The target is a HAD family hydrolase.

Target sequence: MRYPPTSTALSTNLPAITTNPPSDVLLGPSLGPGSASRPSRPTAIILDLFGTLVAAPSAAERTAAAAQVAEVLSVPWTAAELALASSWRVRHDGQLRSTSDVAALLIAHCDAPASCADELERLLAQLARNRLQAEATLLQALKELRRAGCRLTLLSDASPDIAEAWSSSDLAPHFDAVMFSCRLGAVKPAPQLYSAVLKATGATPEQVLYCGDGGGDELAGAERAGMRAVLVARRGGADCLAFGETTWTGRAIPEVEALPALLSTWRER

Starting binder: MEFLIKAAKRVVEVGDKEGAIIFYLDILLSKKNPGKFISYKKGKKLAEESDIDEEEVIKEIKELYEELKK

Predicted structure:
Amino acid sequence: MRYPPTSTALSTNLPAITTNPPSDVLLGPSLGPGSASRPSRPTAIILDLFGTLVAAPSAAERTAAAAQVAEVLSVPWTAAELALASSWRVRHDGQLRSTSDVAALLIAHCDAPASCADELERLLAQLARNRLQAEATLLQALKELRRAGCRLTLLSDASPDIAEAWSSSDLAPHFDAVMFSCRLGAVKPAPQLYSAVLKATGATPEQVLYCGDGGGDELAGAERAGMRAVLVARRGGADCLAFGETTWTGRAIPEVEALPALLSTWRER
Amino acid sequence: MEFLIKAAKRVVEVGDKEGAIIFYLDILLSKKNPGKFISYKKGKKLAEESDIDEEEVIKEIKELYEELKK
Repeated sequence: MRYPPTSTALSTNLPAITTNPPSDVLLGPSLGPGSASRPSRPTAIILDLFGTLVAAPSAAERTAAAAQVAEVLSVPWTAAELALASSWRVRHDGQLRSTSDVAALLIAHCDAPASCADELERLLAQLARNRLQAEATLLQALKELRRAGCRLTLLSDASPDIAEAWSSSDLAPHFDAVMFSCRLGAVKPAPQLYSAVLKATGATPEQVLYCGDGGGDELAGAERAGMRAVLVARRGGADCLAFGETTWTGRAIPEVEALPALLSTWRER
Repeated sequence: MEFLIKAAKRVVEVGDKEGAIIFYLDILLSKKNPGKFISYKKGKKLAEESDIDEEEVIKEIKELYEELKK
């Protein structure tokens, strides 16, 4: 799904550094209180989606989604699995514009009848909506960050079905800007994604904090663009991990919900 | 490529040997021609016409998966 992940279709692994201190303890504490050398608070926060704001699909969820696609198309499970796995790049890099295009691609991969298109499109839309379910505590943390003066921007490797489902999600009202790989024409860590996000925020790179689970070398990409980055340590199943994740020695937090408390220890801008 | 290898591993785990060959052929295609793929029907035809050793393919897929984990 995602590659980084998969959806039903979209997902990661941690051969890389995992943060193992207690989940309520922020790694890399700020410098002493009141010091001008404490990090300055960002004016903008860029957030990854899968594995950061919502769970990345597990292997079991990917298998179940492939089975649903196979049922709609009247093909073997393996045919649906092949279509989903082999099409990841095409679905995420801007070659497709709509959920309808994704359905047509999967139908073509599976040699299924075009008459399946409407039902498959409805399935893909439903699966996308299900993946965008966020916990109430996460939504509250987003509100707190905005009240503290941070602009929030989403940067996600996502296929068009996810992009189309976004506006009806409970997440959408909390974001000032939303950037999807399928709309920008590249996947993380391509520099053009980070440039587009910087333009959307209007902030200098030094004013930006990037938060993500590390999939697709996204944190290294953010740092190369001049942003500060924080790893959101993943607590979901290990089979959701991106294999492309590398070692990370910078700051980590256990979940986005810890971000308001972390930033409250930082210097006012 | 990561997702194709992971999916190939799951196909091996469920015991679908023909499916494993089809996935392996698509992995080889993807390495040579990124962004290209074969349909299931074409892959099945190529698998049937090929003199590919099922057990060797399964071994290769497992090795590719272990390399991903590093």

All structures and binding effects described here were computed rather than measured.

## Mutant 1: F3K, F37E

The binder's Phe3, on helix 1, lay against target Arg2, Tyr3, Pro4, Pro5 and Trp88, while its loop residue Phe37 touched Leu105 and His109. The predicted effect of F3K with F37E was a severe impairment. No reliable complex emerged, perhaps because charges had replaced aromatic packing at two sites.

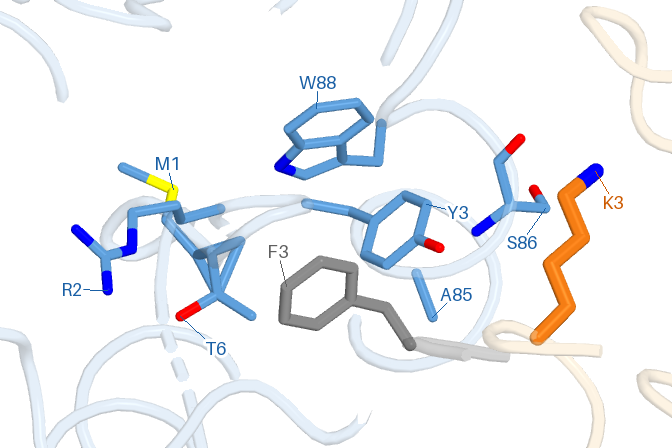
F3K overlaid on the reference pose near target Tyr3 and Trp88, with the old side chain gray, the new one orange and target residues blue. Here and below, any dashes link polar atoms that lie close in one sampled model; a bond that most other predictions lack is treated as absent in the text.

## Mutant 2: L4F, L68F

Binder Leu4 rested on target Ala85 and Ser86, and Leu68, on helix 4, met Phe243. With L4F and L68F in the binder, predicted affinity fell. Both rings kept those partners and Phe4 also reached target Leu82, but the binder shifted, suggesting that the extra bulk fitted poorly.

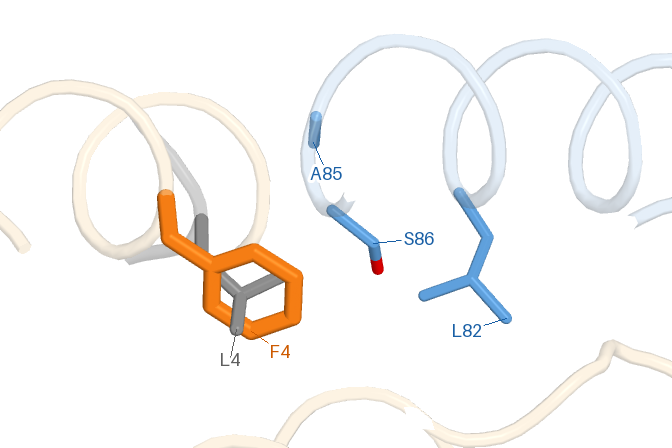
L4F beside target Leu82, Ala85 and Ser86.

## Mutant 3: I22A, L68A

Binder Ile22, on helix 2, grazed target Leu82, and Leu68 leaned on Phe243. Predicted affinity for the double alanine mutant dropped steeply. Both contacts survived; elsewhere, binder Phe23 lost target Thr78 and binder Ser39 gained His109. These small changes hardly explain the drop, which may reflect weaker packing within the binder.

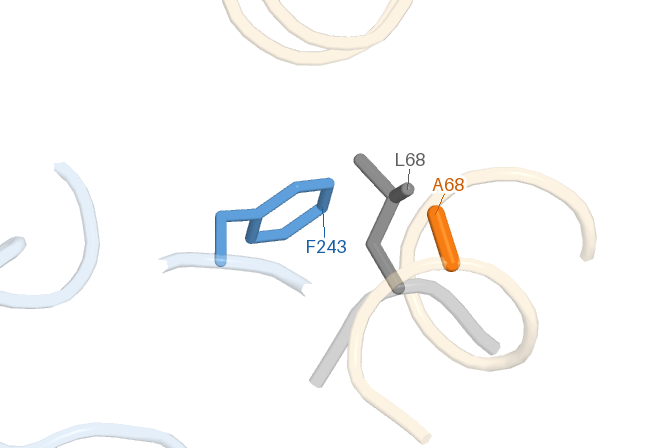
L68A beside target Phe243.

## Mutant 4: K69L

Lys69, on the binder's helix 4, touched target Phe243. The K69L form was predicted to perform on a par with the reference and was not kept. Leucine held Phe243 and added target Asn13, apparently to little effect.

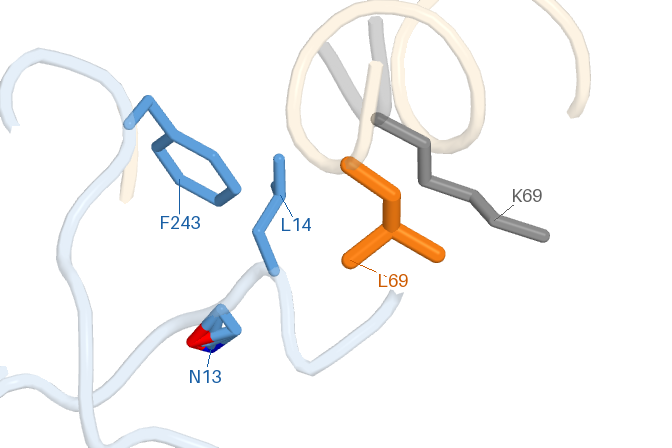
K69L with target Asn13, Leu14 and Phe243.

## Mutant 5: D16E, F37W

In the binder's loops, Asp16 hydrogen-bonded to target Thr78, and Phe37 contacted Leu105 and His109. D16E with F37W was computed to impair binding. Glu16 lay against target Trp77 and Thr78 without the hydrogen bond, while Trp37 hydrogen-bonded to His109 but left Leu105. Binder Tyr40 exchanged its backbone bond to His109 for a bond to Thr78. The new interactions seemingly did not repay the lost ones.

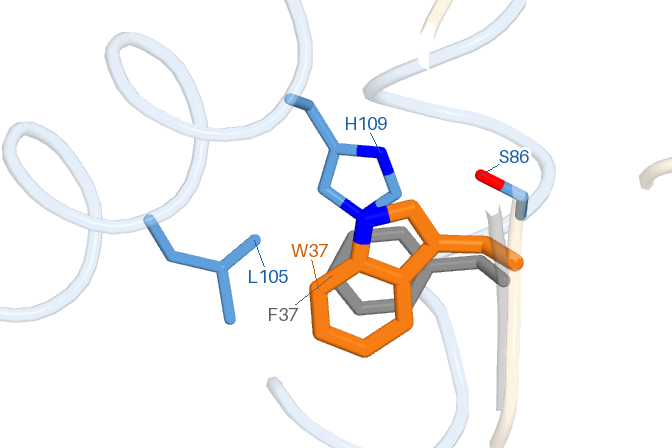
F37W with target Ser86, Leu105 and His109.

## Mutant 6: F3Y, V14K

On binder helix 1, Phe3 touched the target's N-terminal stretch and Trp88, and Val14 touched Trp77. When F3Y and V14K went in, predicted affinity rose, and this mutant became the reference. Binder Tyr3 now met target Arg62 and Trp88, Lys14 stayed on Trp77, and binder Phe37 lost Leu105. Lysine's long, positively charged side chain may suit an indole ring, but neither mutation was tested alone.

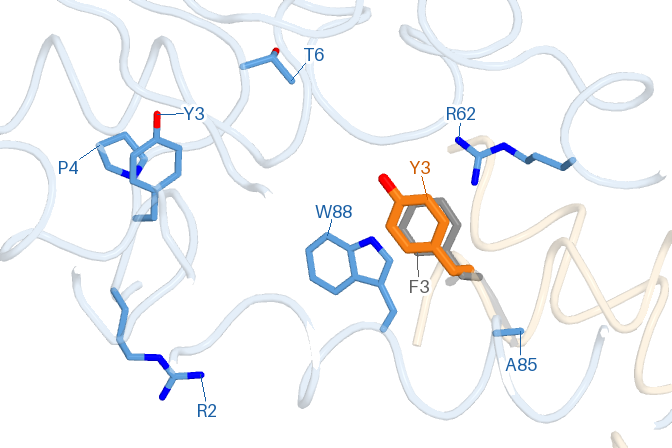
F3Y with the target's N-terminal residues, Arg62 and Trp88.

## Mutant 7: A7R, F37Q

Binder Ala7, on helix 1, sat against target Glu81, and Phe37 now touched Ser86 and His109. Predicted affinity for A7R with F37Q went down sharply. Arg7 formed a salt bridge with Glu81, but binder Arg10 lost its own, and the new charge lay near target Arg62. Gln37 hydrogen-bonded to His109 and the Ser86 backbone. Crowded positive charge, loss of the ring, or both could have been responsible.

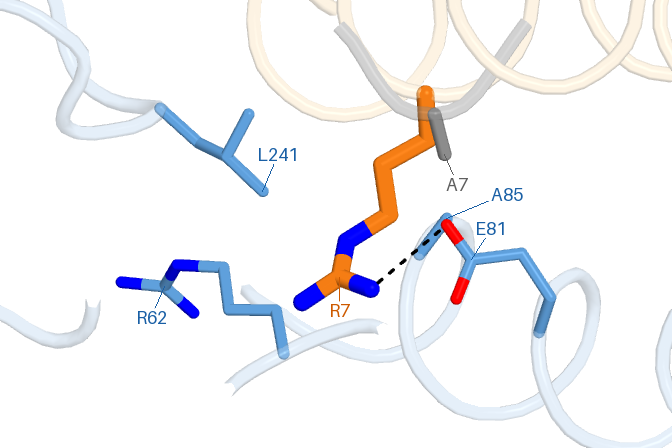
A7R near target Arg62, Glu81 and Ala85.

## Mutant 8: F23H, Y65V

Phe23, on binder helix 2, covered target Thr78, Glu81 and Leu82; Tyr65, on helix 4, had no persistent target contact. The form carrying F23H and Y65V was predicted to bind less well than the reference. His23 kept Glu81 and Leu82 and hydrogen-bonded to Thr78, which lost its bond to binder Asp16. Val65 stayed off the target. The patch may prefer a nonpolar ring, although Y65V could have disturbed the fold.

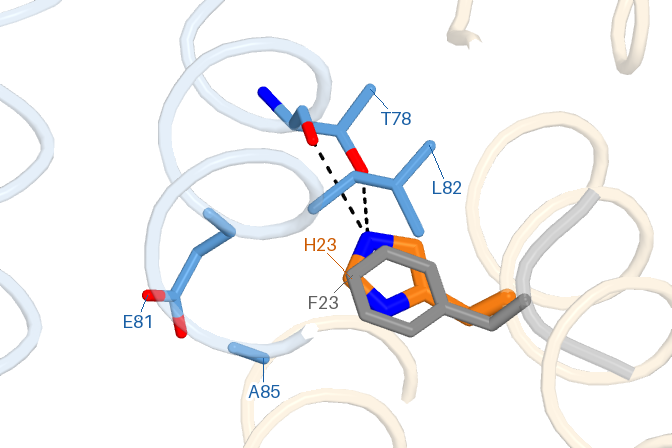
F23H with target Thr78, Glu81 and Leu82.

## Mutant 9: K6A

Lys6, on binder helix 1, lay against target Phe243. K6A brought a predicted improvement and was carried forward. Ala6 only brushed target Leu241, but the binder repositioned and its Ser39 gained contact with target His109. Removing the long side chain probably let the binder settle more comfortably.

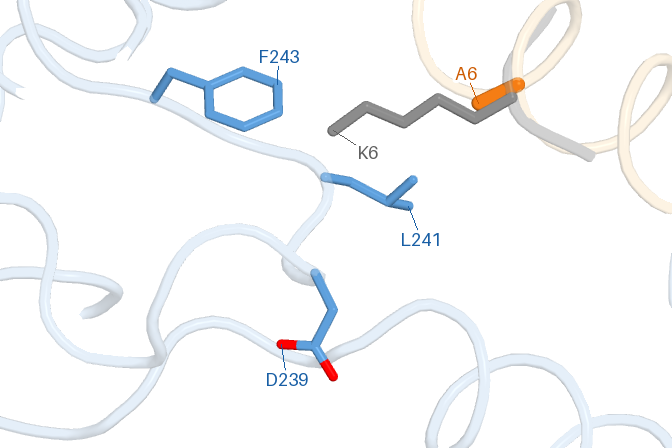
K6A near target Asp239, Leu241 and Phe243.

## Mutant 10: L4I, Y40R

Binder Leu4 contacted target Ala85 and Ser86. Tyr40, on helix 3, nestled among target Pro76, Thr78, Ala79 and Leu82, with a backbone-to-backbone hydrogen bond to His109. With L4I and Y40R introduced, predicted affinity plunged, and the binder could not be placed reliably. Arginine plausibly suited this largely nonpolar patch badly, though the β-branched isoleucine may have contributed.

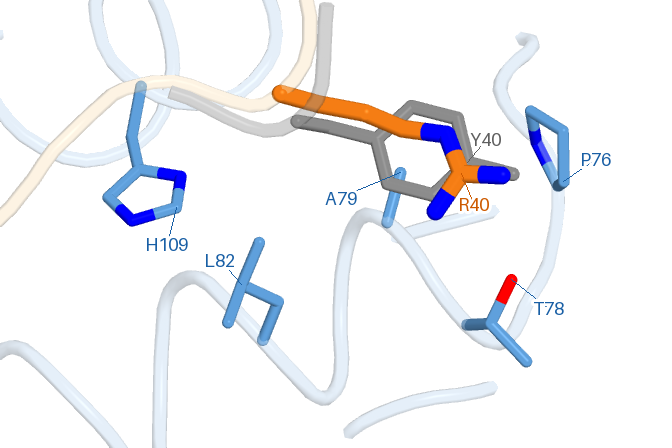
Y40R with target Pro76, Thr78, Ala79, Leu82 and His109.

## Mutant 11: D26N, S39K

Binder Asp26, on helix 2, touched target Leu82, and loop residue Ser39 touched His109. Predicted affinity for D26N with S39K went up, making this the reference. Asn26 stayed on Leu82, while Lys39 kept His109, hydrogen-bonded to the target's Ala108 backbone and formed a salt bridge with Asp111. The binder shifted: its Arg10 reached target Ala59 and the like-charged Arg62, and its Tyr40 and Lys41 lost backbone hydrogen bonds to His109 and Asp111, respectively. The new ion pair and a neutral neighbor for Leu82 could each have helped.

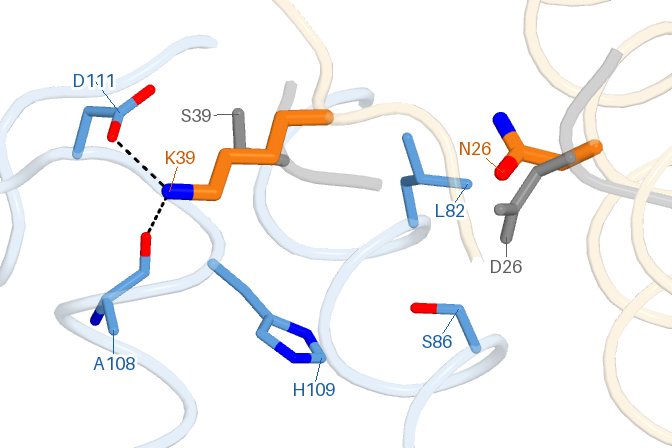
S39K and D26N with target Leu82, Ala108, His109 and Asp111.

## Mutant 12: E2D, L4V

Early in binder helix 1, Glu2 lay on target Phe243 and Leu4 on Ala85. E2D with L4V gave a large predicted impairment, with no dependable binding geometry. Both replacements are shorter and less favorable in a helix, so reach or helix stability may have suffered.

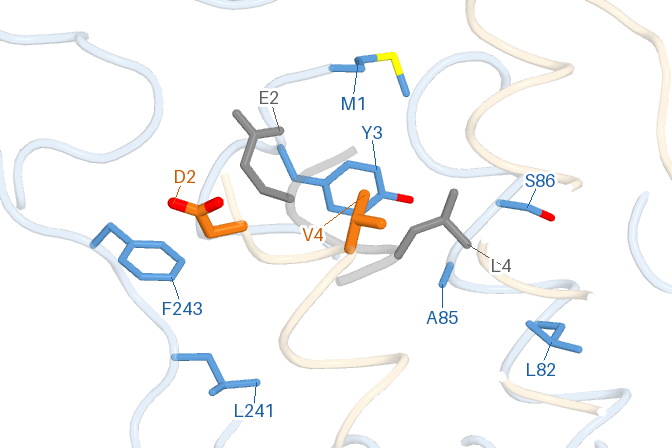
L4V and E2D near target Ala85, Ser86 and Phe243.

## Mutant 13: Y40D

Binder Tyr40 now covered target Pro76, Thr78 and Ala79. Once Y40D was in the binder, predicted affinity collapsed and no convincing complex formed. This single mutation isolated the position's importance: a short carboxylate presumably could not replace the ring's broad packing surface.

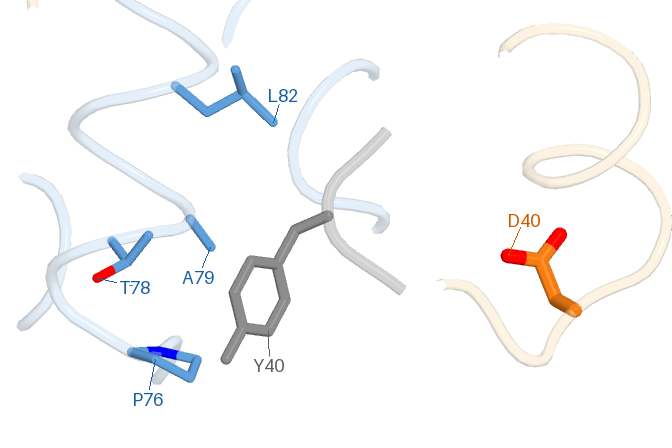
Y40D overlaid on the reference pose by target Pro76, Thr78 and Ala79.

## Mutant 14: L4S, K39R

Binder Leu4 touched target Ala85, and Lys39 engaged Ala108, His109 and Asp111. The form with L4S and K39R was predicted to perform far worse than the reference, and its placement was uncertain. Since arginine preserves the charge, losing leucine's nonpolar bulk seemed the likelier cause, though the two were not separated.

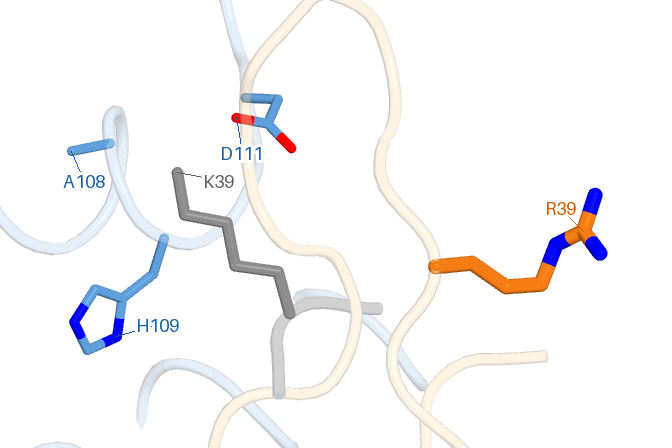
K39R overlaid on the reference pose by target Ala108, His109 and Asp111.

## Mutant 15: E2F, K39Y

Binder Glu2 contacted target Phe243, while Lys39 touched His109 and bonded to Ala108 and Asp111. Predicted affinity for E2F with K39Y declined. Phe2 kept Phe243 and, along with binder Tyr65, reached target Leu241, but binder Leu4 lost Ala85. Tyr39 rested on Ala108 and His109 without the hydrogen bond or salt bridge, losses that may have outweighed the added packing.

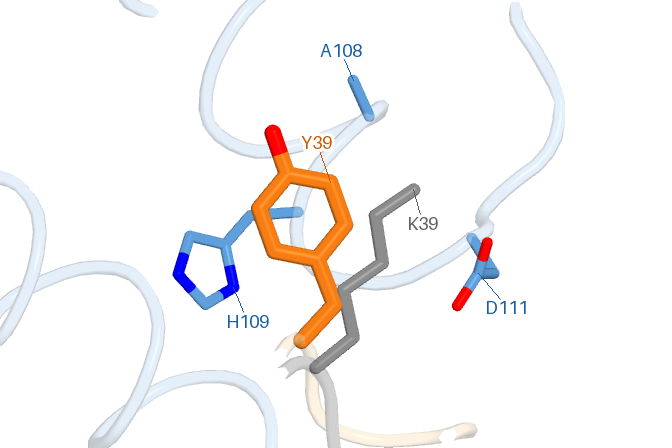
K39Y with target Ala108, His109 and Asp111.

## Mutant 16: K14N

Lys14, on binder helix 1, lay against target Trp77. K14N was computed to impair binding greatly. Asn14 still touched Trp77, so the contacts alone did not explain this. Valine and lysine both offer the ring aliphatic surface, which asparagine may have supplied too sparingly.

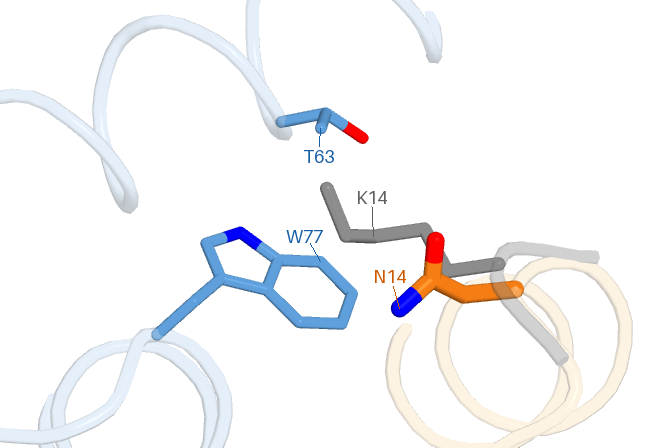
K14N with target Thr63 and Trp77.

## Mutant 17: K69F, K70R

At the binder's C-terminus, Lys69 no longer had a stable target contact, and Lys70 grazed target Thr246. With K69F and K70R added, predicted affinity held about level, and the reference stood. Phe69 reached target Phe243 and Arg70 still only skimmed Thr246, suggesting that this end contributed little.

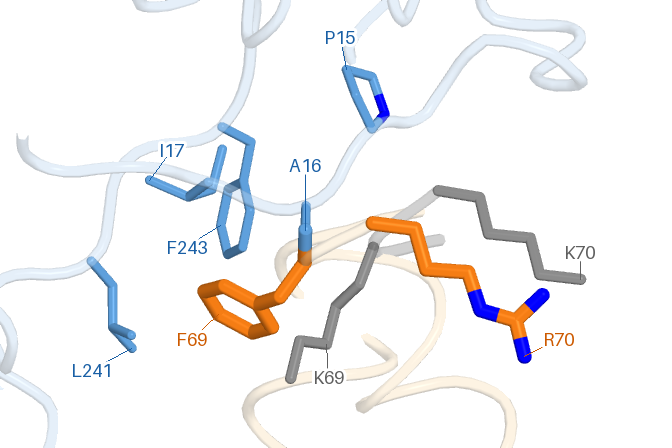
K69F and K70R near target Ile17, Leu241 and Phe243.

## What the target favors

The best design carried F3Y, K6A, V14K, D26N and S39K. It was predicted to bind far better than the starting binder, through a confidently modelled interface.

Final binder: MEYLIAAAKRVVEKGDKEGAIIFYLNILLSKKNPGKFIKYKKGKKLAEESDIDEEEVIKEIKELYEELKK

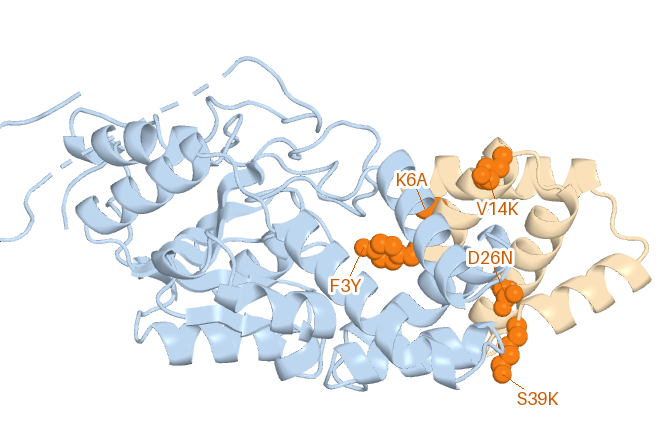
The final complex, with the target pale blue, the binder pale orange and the mutated side chains as orange spheres.

The predictions favored a binder that covered the target from Pro76 to Trp88 with aromatic and aliphatic side chains. The binder's rings were Tyr40 on Pro76, Thr78 and Ala79; Phe23 on Thr78, Glu81 and Leu82; Phe37 on Ser86 and His109; and Tyr3 on Trp88. Its Leu4 met target Ala85, while its Val11 and Lys14 met Trp77. Polar links joined binder Arg10 to target Glu81, Asp16 to Thr78, and Lys39 to Asp111 and the Ala108 backbone. The favored binder was also small at positions 6 and 7 and neutral at 26.

The clearest things to avoid, each shown by a single mutation, were aspartate at binder position 40, asparagine at 14 and lysine at 6. Paired mutations argued less directly against replacing Leu4, putting arginine at 7, trading the interface rings for polar or charged side chains, and trimming Ile22 and Leu68. Extra nonpolar contact from binder position 69 brought no predicted gain.